# Editing a nanobody against a dinitrogenase cofactor biosynthesis domain

The target is a dinitrogenase iron-molybdenum cofactor biosynthesis domain-containing protein from Bacteroidia.

Target sequence: MSNLKNQKKHHPMKVAITSSGKELTSLPDKRFGRCNCFVIYDTESDSVEVVDNPSRDYNEGAGPAAMQLIASKGAGKIITGHLGGKAASVAKQLGIEMTPLDDNQRSVEEVIQMIKQNS

Starting nanobody, numbered sequentially along the chain: QVQLVETGGGLVQTGGSLRLSCKASGRTSSLRLMGWFRQAPGKERDFVAKINWGDGATTYADSVKGRFTISRDNASNMVYLLMNNLKPEDTAVYYCAASTFKIINIDSPGWYKYWGQGTQVTVSS

In silico complex, binder last:
């Protein structure tokens, strides 16, 4: 009962964007599991958290590990360029949506602005 | 667009105090965060302190914690930096900065969209 109604929790929908750097002007990273870092945007509070990605250096299992990481931050959606099969399976199990990056050379800030305009 | 203007810099002796002020004007309803950075000659801009626009939560660089206090006047769109027990290593140009995002865990200048022109603080021995 409580699990099924836990949609309005203190962790509103957050969007994880794979990023090549830690600045507003950074381009998103096309890689998921081995991206440089994640930018976690909270659509309710207009907050940003930059999360380093330790899985980029893993010998194996980077995609699934990265998926667990962003899930632990409360992300319900990811924006990335490529999602490998194992990571995609984990995203499906966790109920995390994937949206592919737009190939218009938008910065992380511009991606966030698009998210804000669609809300 | 947002304009930020700093005032209150100057020359002060070691152990002294100074209060910086920053006035935000323009489209300030979009702001979520204001803060202070400082830049000594030949160095990068370093984070000093920030304050969330909404809930007033504050964060300080370790080098200034306990000596500096950031505060905000909601009615006047002013942000202040009270600097106590100043040291020669606090000598720098101090910049007011503002972001349209609440930045949780990174204190990089690259997440602040708007900047003032800076005010010089010089701490003499």
């Amino acid at each position: 009962m409580s699990n099924l109604k836990n949609q309005k929790k203190h962790h509103p929908m957050k969007v994880a964007i794979t990023s090549s750097g830690k600045e507003l002007t950074s381009l998103p990273d096309k890689r998921f599991g081995r991206c440089n870092c994640f930018v976690i945007y909270d659509t309710e509070s207009d907050s940003v958290e930059v999360v380093d990605n330790p899985s980029r250096d893993y010998n194996e299992g980077a995609g699934p590990a990265a998926m667990q990481l962003i899930a632990s931050k409360g992300a319900g959606k990811i924006i990335t360029g490529h999602l490998g099969g194992k990571a995609a399976s984990v995203a499906k199990q966790l109920g995390i949506e994937m949206t592919p990056l737009d190939d218009n050379q938008r910065s992380v800030e511009e991606v966030i602005q698009m998210i804000k305009q669609n809300s | 667009q947002v304009q930020l203007v700093e005032t209150g810099g100057g020359l002060v002796q070691t152990g002294g105090s100074l209060r910086l002020s920053c006035k935000a004007s323009g489209r300030t309803s979009s702001l979520r965060l204001m803060g202070w950075f400082r830049q000594a000659p030949g160095k990068e801009r370093d984070f000093v302190a920030k304050i969330n626009w909404g809930d007033g939560a504050t964060t300080y660089a370790d080098s200034v914690k306990g000596r500096f206090t950031i505060s905000r006047d909601n009615a006047s769109n002013m942000v202040y930096l009270l600097m106590n027990n100043l040291k020669p290593e606090d000598t720098a140009v101090y910049y007011c900065a503002a972001s349209t995002f609440k930045i949780i865990n990174i204190d990089s200048p690259g997440w602040y969209k708007y900047w003032g022109q800076g005010t010089q603080v010089t701490v003499s021995s």

All structures and binding outcomes described here are computed predictions, and none has been measured in the laboratory.

## 1. A57→I

The first step enlarges the binder's A57, a CDR2 residue with no steady contact to the target. For the A57→I variant, the predicted strength of binding is about the same. Isoleucine makes no lasting contact either, so its extra hydrophobic surface probably has nothing on the target to cover. The starting design remains the current lead.

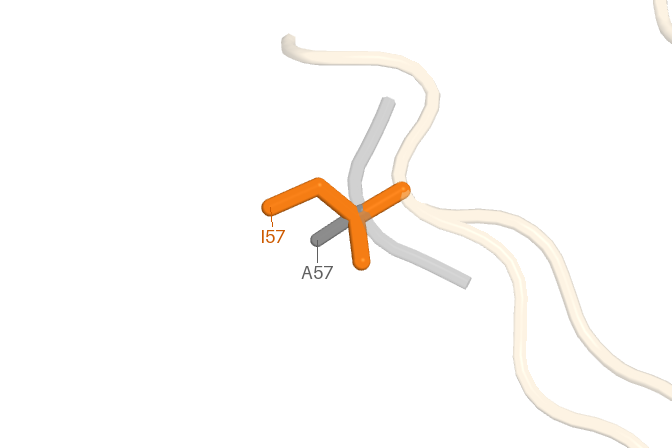
The A57→I site, with no target residue near enough to draw; throughout the close-ups, the old side chain is gray, the new one orange and target residues blue. Dashes in these pictures mark polar contacts in a single prediction; a bond that most other predictions lack is treated as absent in the text.

## 2. F101→Q + S108→G

Both edits fall in CDR3. The binder's F101 rests against the target's L24, Y41, V48 and I112, while S108 only grazes the target's E23. With F101→Q + S108→G, predicted binding goes down.

Q101 retains only the contact with V48, G108 has no steady partner, and the binder's I104 slips off the target's E49. Replacing an aromatic ring with a polar amide on a largely hydrophobic patch is a plausible cause, although glycine may also loosen the loop. Neither edit is kept.

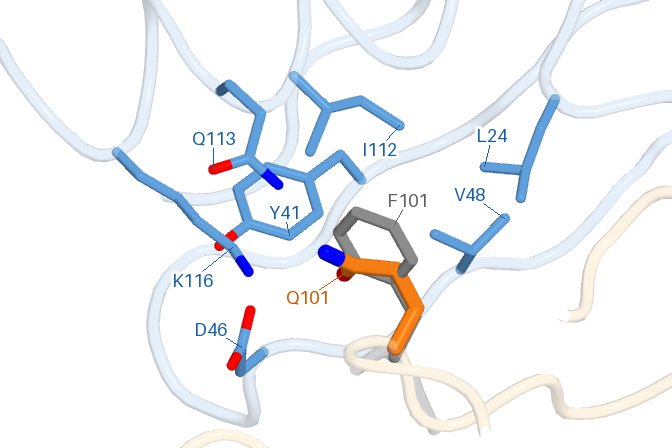
F101→Q among the target's L24, Y41, V48 and I112.

## 3. S108→N

The binder's S108, which brushes the target's E23, now changes alone. When the binder undergoes S108→N, its complex with the target is predicted to form more readily.

N108 itself only skims the target's K22, but the contacts around it shift. The binder's W111 gives up its side-chain contact with K22 and reaches V108 and I112 on a target helix, while F101 trades L24 for E109 on that helix. The benefit may therefore be indirect, with asparagine favoring a loop shape that seats the aromatic rings better. This variant becomes the current lead.

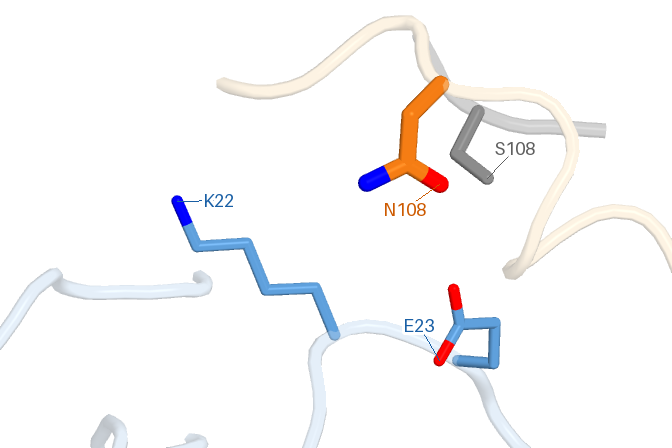
S108→N beside the target's K22 and E23.

## 4. T100→S + W111→F

In CDR3, T100 lies at the fringe of the target's D46. The binder's W111 donates a hydrogen bond to the backbone of the target's K22 and nestles among E23, L24, V39, V48, V50, V108 and I112. For the T100→S + W111→F variant, the predicted strength of binding falls.

S100 remains as marginal as threonine was. F111 still meets the target from K22 to L24 and at V48 and V50, but misses V39, V108 and I112, and it has no ring NH to supply the hydrogen bond. The smaller ring is the likelier cause, though the edits are not separated. Both are dropped.

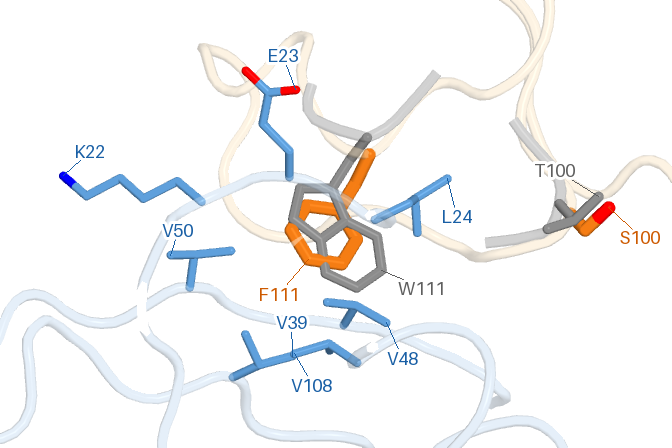
W111→F, made with T100→S, shown with the target's K22, L24, V39, V48, V50 and V108.

## 5. I104→Y + W111→V

The binder's I104 lies along the target strand at S47, V48 and E49, pairing backbone to backbone with V48. W111 occupies the hydrophobic pocket just described. With I104→Y + W111→V, predicted binding goes down sharply.

The variant cannot be placed on the target with confidence, so its contacts cannot be read. Valine would probably leave much of the pocket empty, and tyrosine might crowd the strand, but their shares of the loss are unknown. The current lead stands.

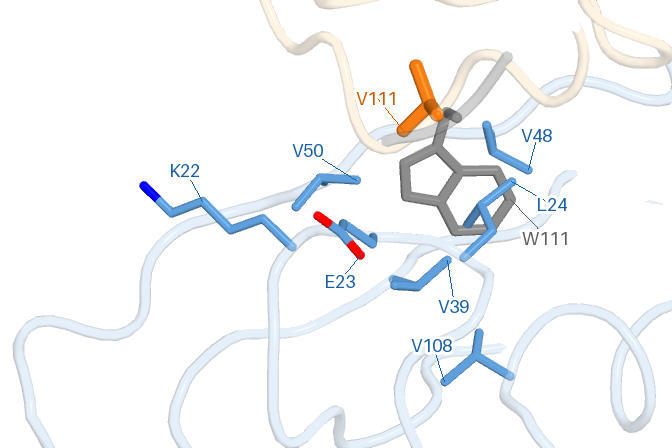
W111→V at the pocket that includes the target's L24, V39, V48, V50 and V108.

## 6. G110→Q

The binder's G110, in CDR3, forms a main-chain hydrogen bond with the target's L24. After G110→Q, the complex is predicted to form far less readily.

Q110 leans on the target's E23, but the bond to L24 disappears and neighboring W111 loses its reach to the target's V108 and I112. Glycine permits close approaches and backbone angles that other residues disfavor, so a side chain here probably disturbs both the bond and the seating of the tryptophan. The edit is discarded.

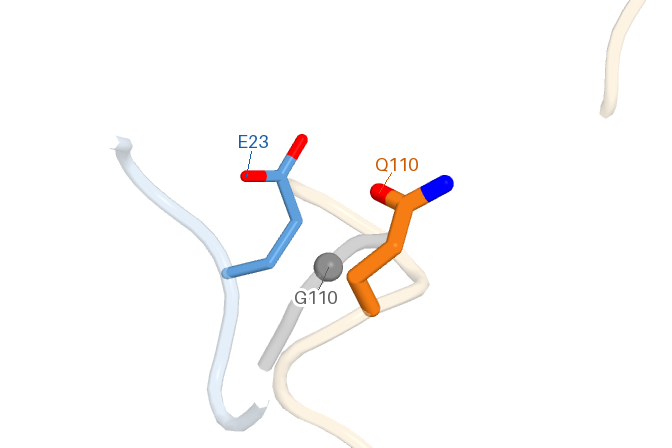
G110→Q next to the target's E23.

## 7. F101→Y

This edit adds a hydroxyl to the binder's F101, which in the current lead touches the target's Y41, V48, E109 and I112. For the F101→Y variant, the predicted strength of binding holds roughly steady.

Y101 keeps those partners, adds L24 and hydrogen-bonds to the target's Q113. However, the binder's G110 loses its bond to L24, and W111 loses the target's V108. The gains and losses may offset one another, and the site appears to accept either ring. The current lead keeps phenylalanine.

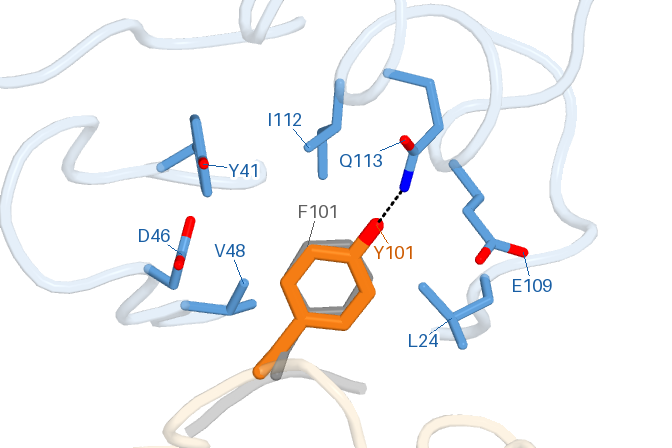
F101→Y with the target's L24, Y41, V48, E109, I112 and Q113.

## 8. I103→V

The binder's I103, in CDR3, makes only glancing contact with the target's V48. When it is shortened by I103→V, predicted binding goes up.

V103 is just as peripheral, but the binder's N108 now hydrogen-bonds to the backbone of the target's K22, and N105 takes over from I106 in resting against the target's V50. Valine preserves the β-branching that suits an extended backbone, and its smaller size may let the loop settle more closely. The current lead now carries I103→V and S108→N.

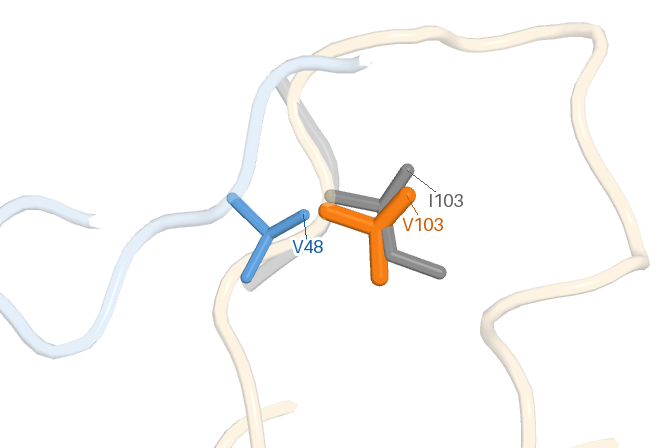
I103→V near the target's V48.

## 9. N52→G

The binder's N52 sits in CDR2, without a lasting contact to the target. If the binder undergoes N52→G, the complex is predicted to form less readily.

G52 has no target partner either, yet CDR3 contacts rearrange: F101 exchanges the target's E109 for L24, I104 leaves E49, and I106 replaces N105 against V50. N52 might help support the loop from within the nanobody, but direct contacts do not explain the result. The edit is not retained.

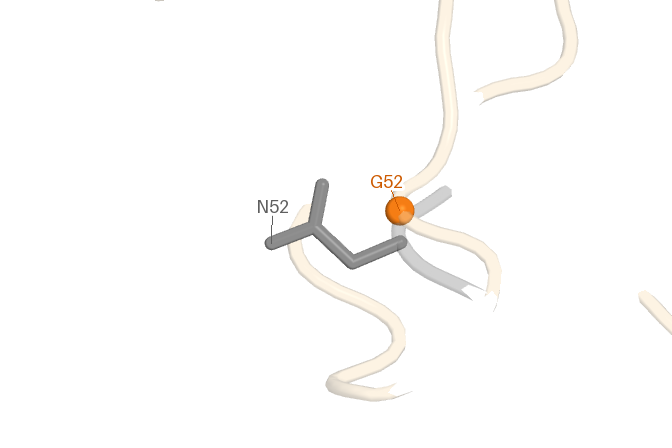
The N52→G site, with no target residue close enough to draw.

## 10. K102→R

The main chain of the binder's K102 hydrogen-bonds to those of the target's D46 and V48, and the residue also lies against S47. For the K102→R variant, the predicted strength of binding decreases.

R102 preserves the positive charge and all these contacts, as is reasonable for a position that binds mainly through its backbone. The binder's F101 shifts from the target's E109 to L24, but nothing at position 102 accounts for the loss. Lysine stays.

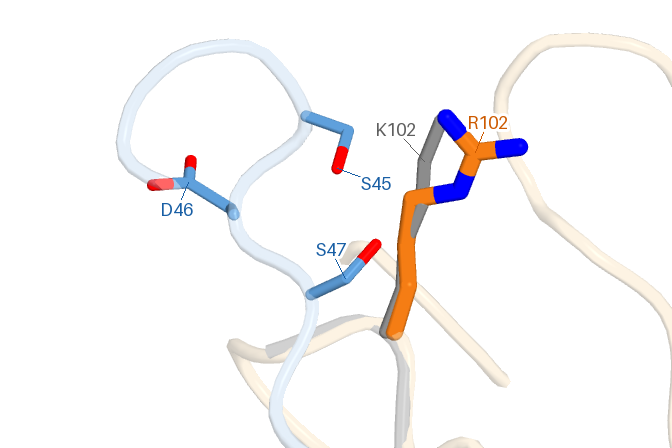
K102→R beside the target's S45, D46 and S47.

## 11. M34→V + I104→L

The binder's M34, in CDR1, has no steady target contact, whereas I104 runs along the target's S47, V48 and E49. With M34→V + I104→L, predicted binding goes down.

V34 remains out of contact. L104 keeps S47 and the backbone bond to V48 but loses E49, and F101 again moves from the target's E109 to L24. Position 34 usually points into the nanobody core, so shrinking it could affect the loops indirectly, though this pairing cannot assign the loss to either edit. The current lead is unchanged.

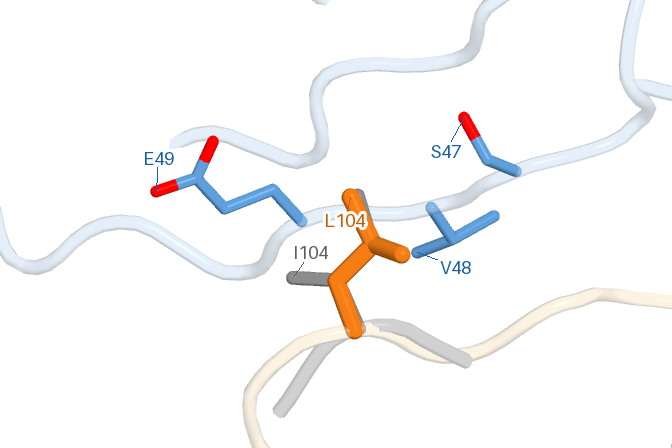
I104→L along the target's S47, V48 and E49.

## 12. N108→D

The binder's N108 hydrogen-bonds to the backbone of the target's K22. After N108→D, the complex is predicted to form less readily.

Aspartate has nearly the same shape but lacks the amide NH₂ donor. The bond disappears, and a negative charge now sits near the target's acidic E23. The binder's W111 also withdraws from the target's V108 and I112. Repulsion and the missing donor together suggest why the neutral amide fits better, and N108 is kept.

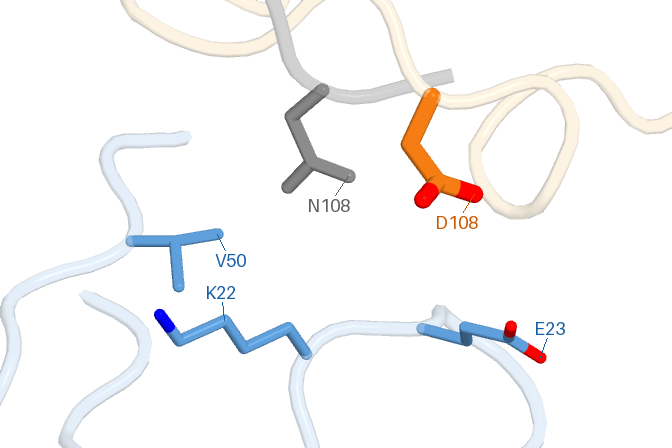
N108→D with the target's K22, E23 and V50.

## 13. I104→L + I106→K

The binder's I104 contacts the target's S47, V48 and E49, while I106, also in CDR3, has no steady partner in the current lead. For the I104→L + I106→K variant, the predicted strength of binding grows substantially.

L104 reproduces the contacts of isoleucine, including the backbone bond to V48, and K106 has no lasting contact, so the contacts do not explain the gain. Lysine may suit an exposed position better than isoleucine, and its charge may complement the nearby acidic target surface. Leucine also appeared in the less favorable variant of step 11, but neither edit is tested alone, so the credit belongs to the pair. Both enter the current lead.

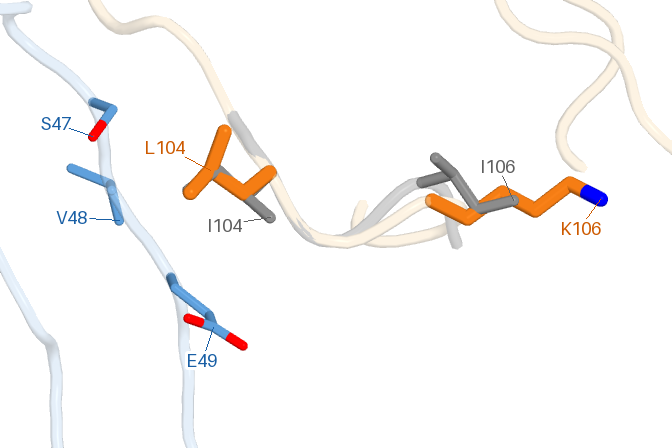
I104→L + I106→K, with the target's S47, V48 and E49.

## 14. K102→R

Arginine is tried again in the updated lead, where the binder's K102 still pairs with the target's D46 and V48 and touches S47. With K102→R in this background, predicted binding stays about level.

R102 again keeps those contacts, while the binder's K113 fits less closely against the target's E109. The contrast with step 10 suggests that the effect depends on the surrounding sequence, although arginine offers no predicted advantage in either case. It is not adopted.

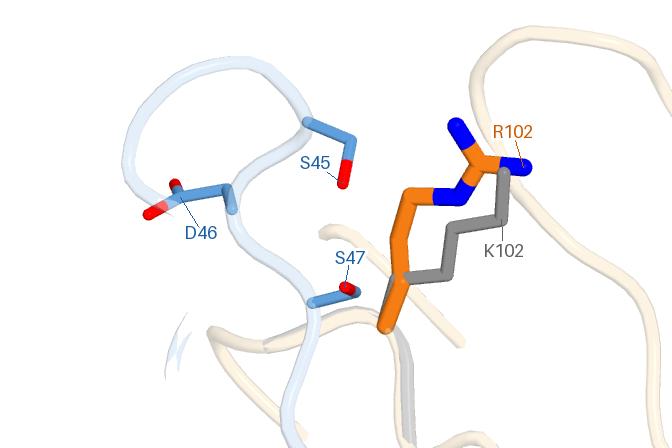
K102→R in the updated lead, near the target's S45, D46 and S47.

## 15. K102→H

The same strand-pairing lysine is now replaced by a shorter, mostly uncharged residue. If the binder undergoes K102→H, the complex is predicted to form about as readily.

H102 maintains the backbone bonds and the contact with the target's S47. It also settles against D46, where the binder's R32 loses some close contact. A full positive charge thus seems unnecessary at position 102, consistent with its main-chain role. The current lead retains lysine.

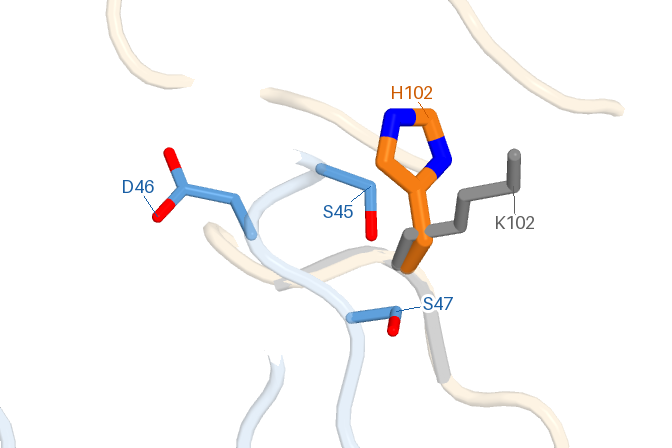
K102→H beside the target's S45, D46 and S47.

## 16. N52→G + A57→S

Neither N52 nor A57, both in the binder's CDR2, touches the target steadily. For the N52→G + A57→S variant, the predicted strength of binding is essentially unchanged.

The new residues also stay out of contact, and the binder's K113 eases away from the target's E109. The loss seen with N52→G in step 9 does not recur, which could reflect either the serine or the altered CDR3. Neither edit is carried forward.

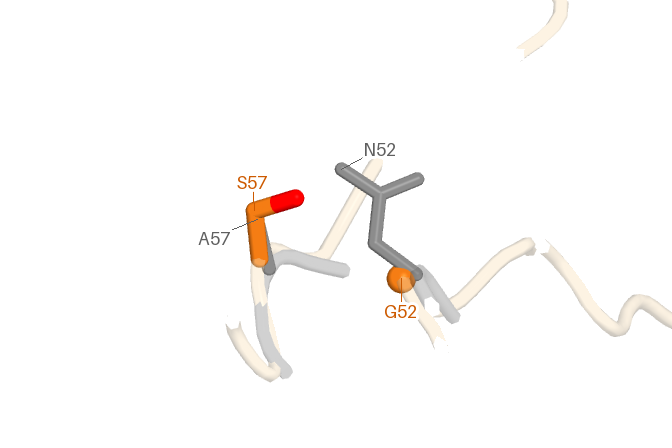
The N52→G + A57→S sites, with no target residue close enough to draw.

## The best design and what the target favors

The best design is the lead from step 13, carrying I103→V + I104→L + I106→K + S108→N. It is predicted to bind far better than the starting nanobody, with a confidently modelled interface.

Final sequence: QVQLVETGGGLVQTGGSLRLSCKASGRTSSLRLMGWFRQAPGKERDFVAKINWGDGATTYADSVKGRFTISRDNASNMVYLLMNNLKPEDTAVYYCAASTFKVLNKDNPGWYKYWGQGTQVTVSS

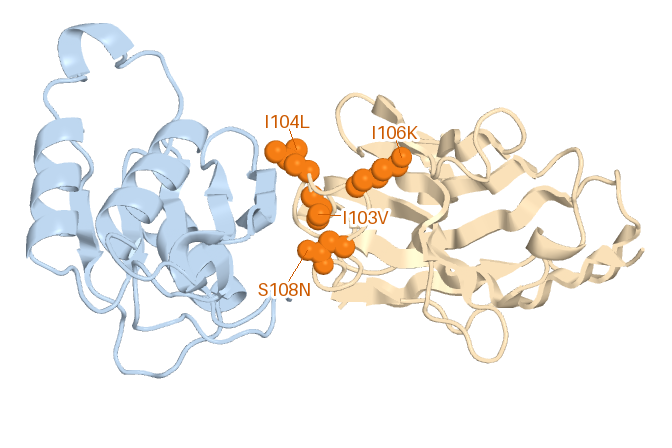
The final complex, with the target in pale blue, the binder in pale orange and the side chains that differ from the start as orange spheres.

The predictions favor a CDR3 that pairs with the target strand from D46 to V50, through the binder's K102, L104 and N105, while covering the adjacent hydrophobic surface with aromatic rings. Tryptophan at binder position 111 reaches the target's L24, V39, V48, V50, V108 and I112 and bonds to the K22 backbone. Position 101 suits phenylalanine or tyrosine against Y41, V48 and I112.

Around these anchors, the favored binder has glycine at 110 for the backbone bond to L24, a neutral hydrogen-bond donor at 108, valine at 103, and leucine at 104 together with lysine at 106. Position 102 is more permissive in the final background. The binder's R32 and K113 form salt bridges with the target's D46 and E109, although neither is edited here.

The predictions argue against a side chain as large as glutamine at 110 and a negative charge at 108, beside the target's E23. Variants that shrink W111 or remove the ring at 101 also fare worse, though always with an accompanying edit, and the CDR2 edits bring no predicted gain. Every predicted improvement comes from adjusting the CDR3 residues between the aromatic anchors while leaving those anchors in place.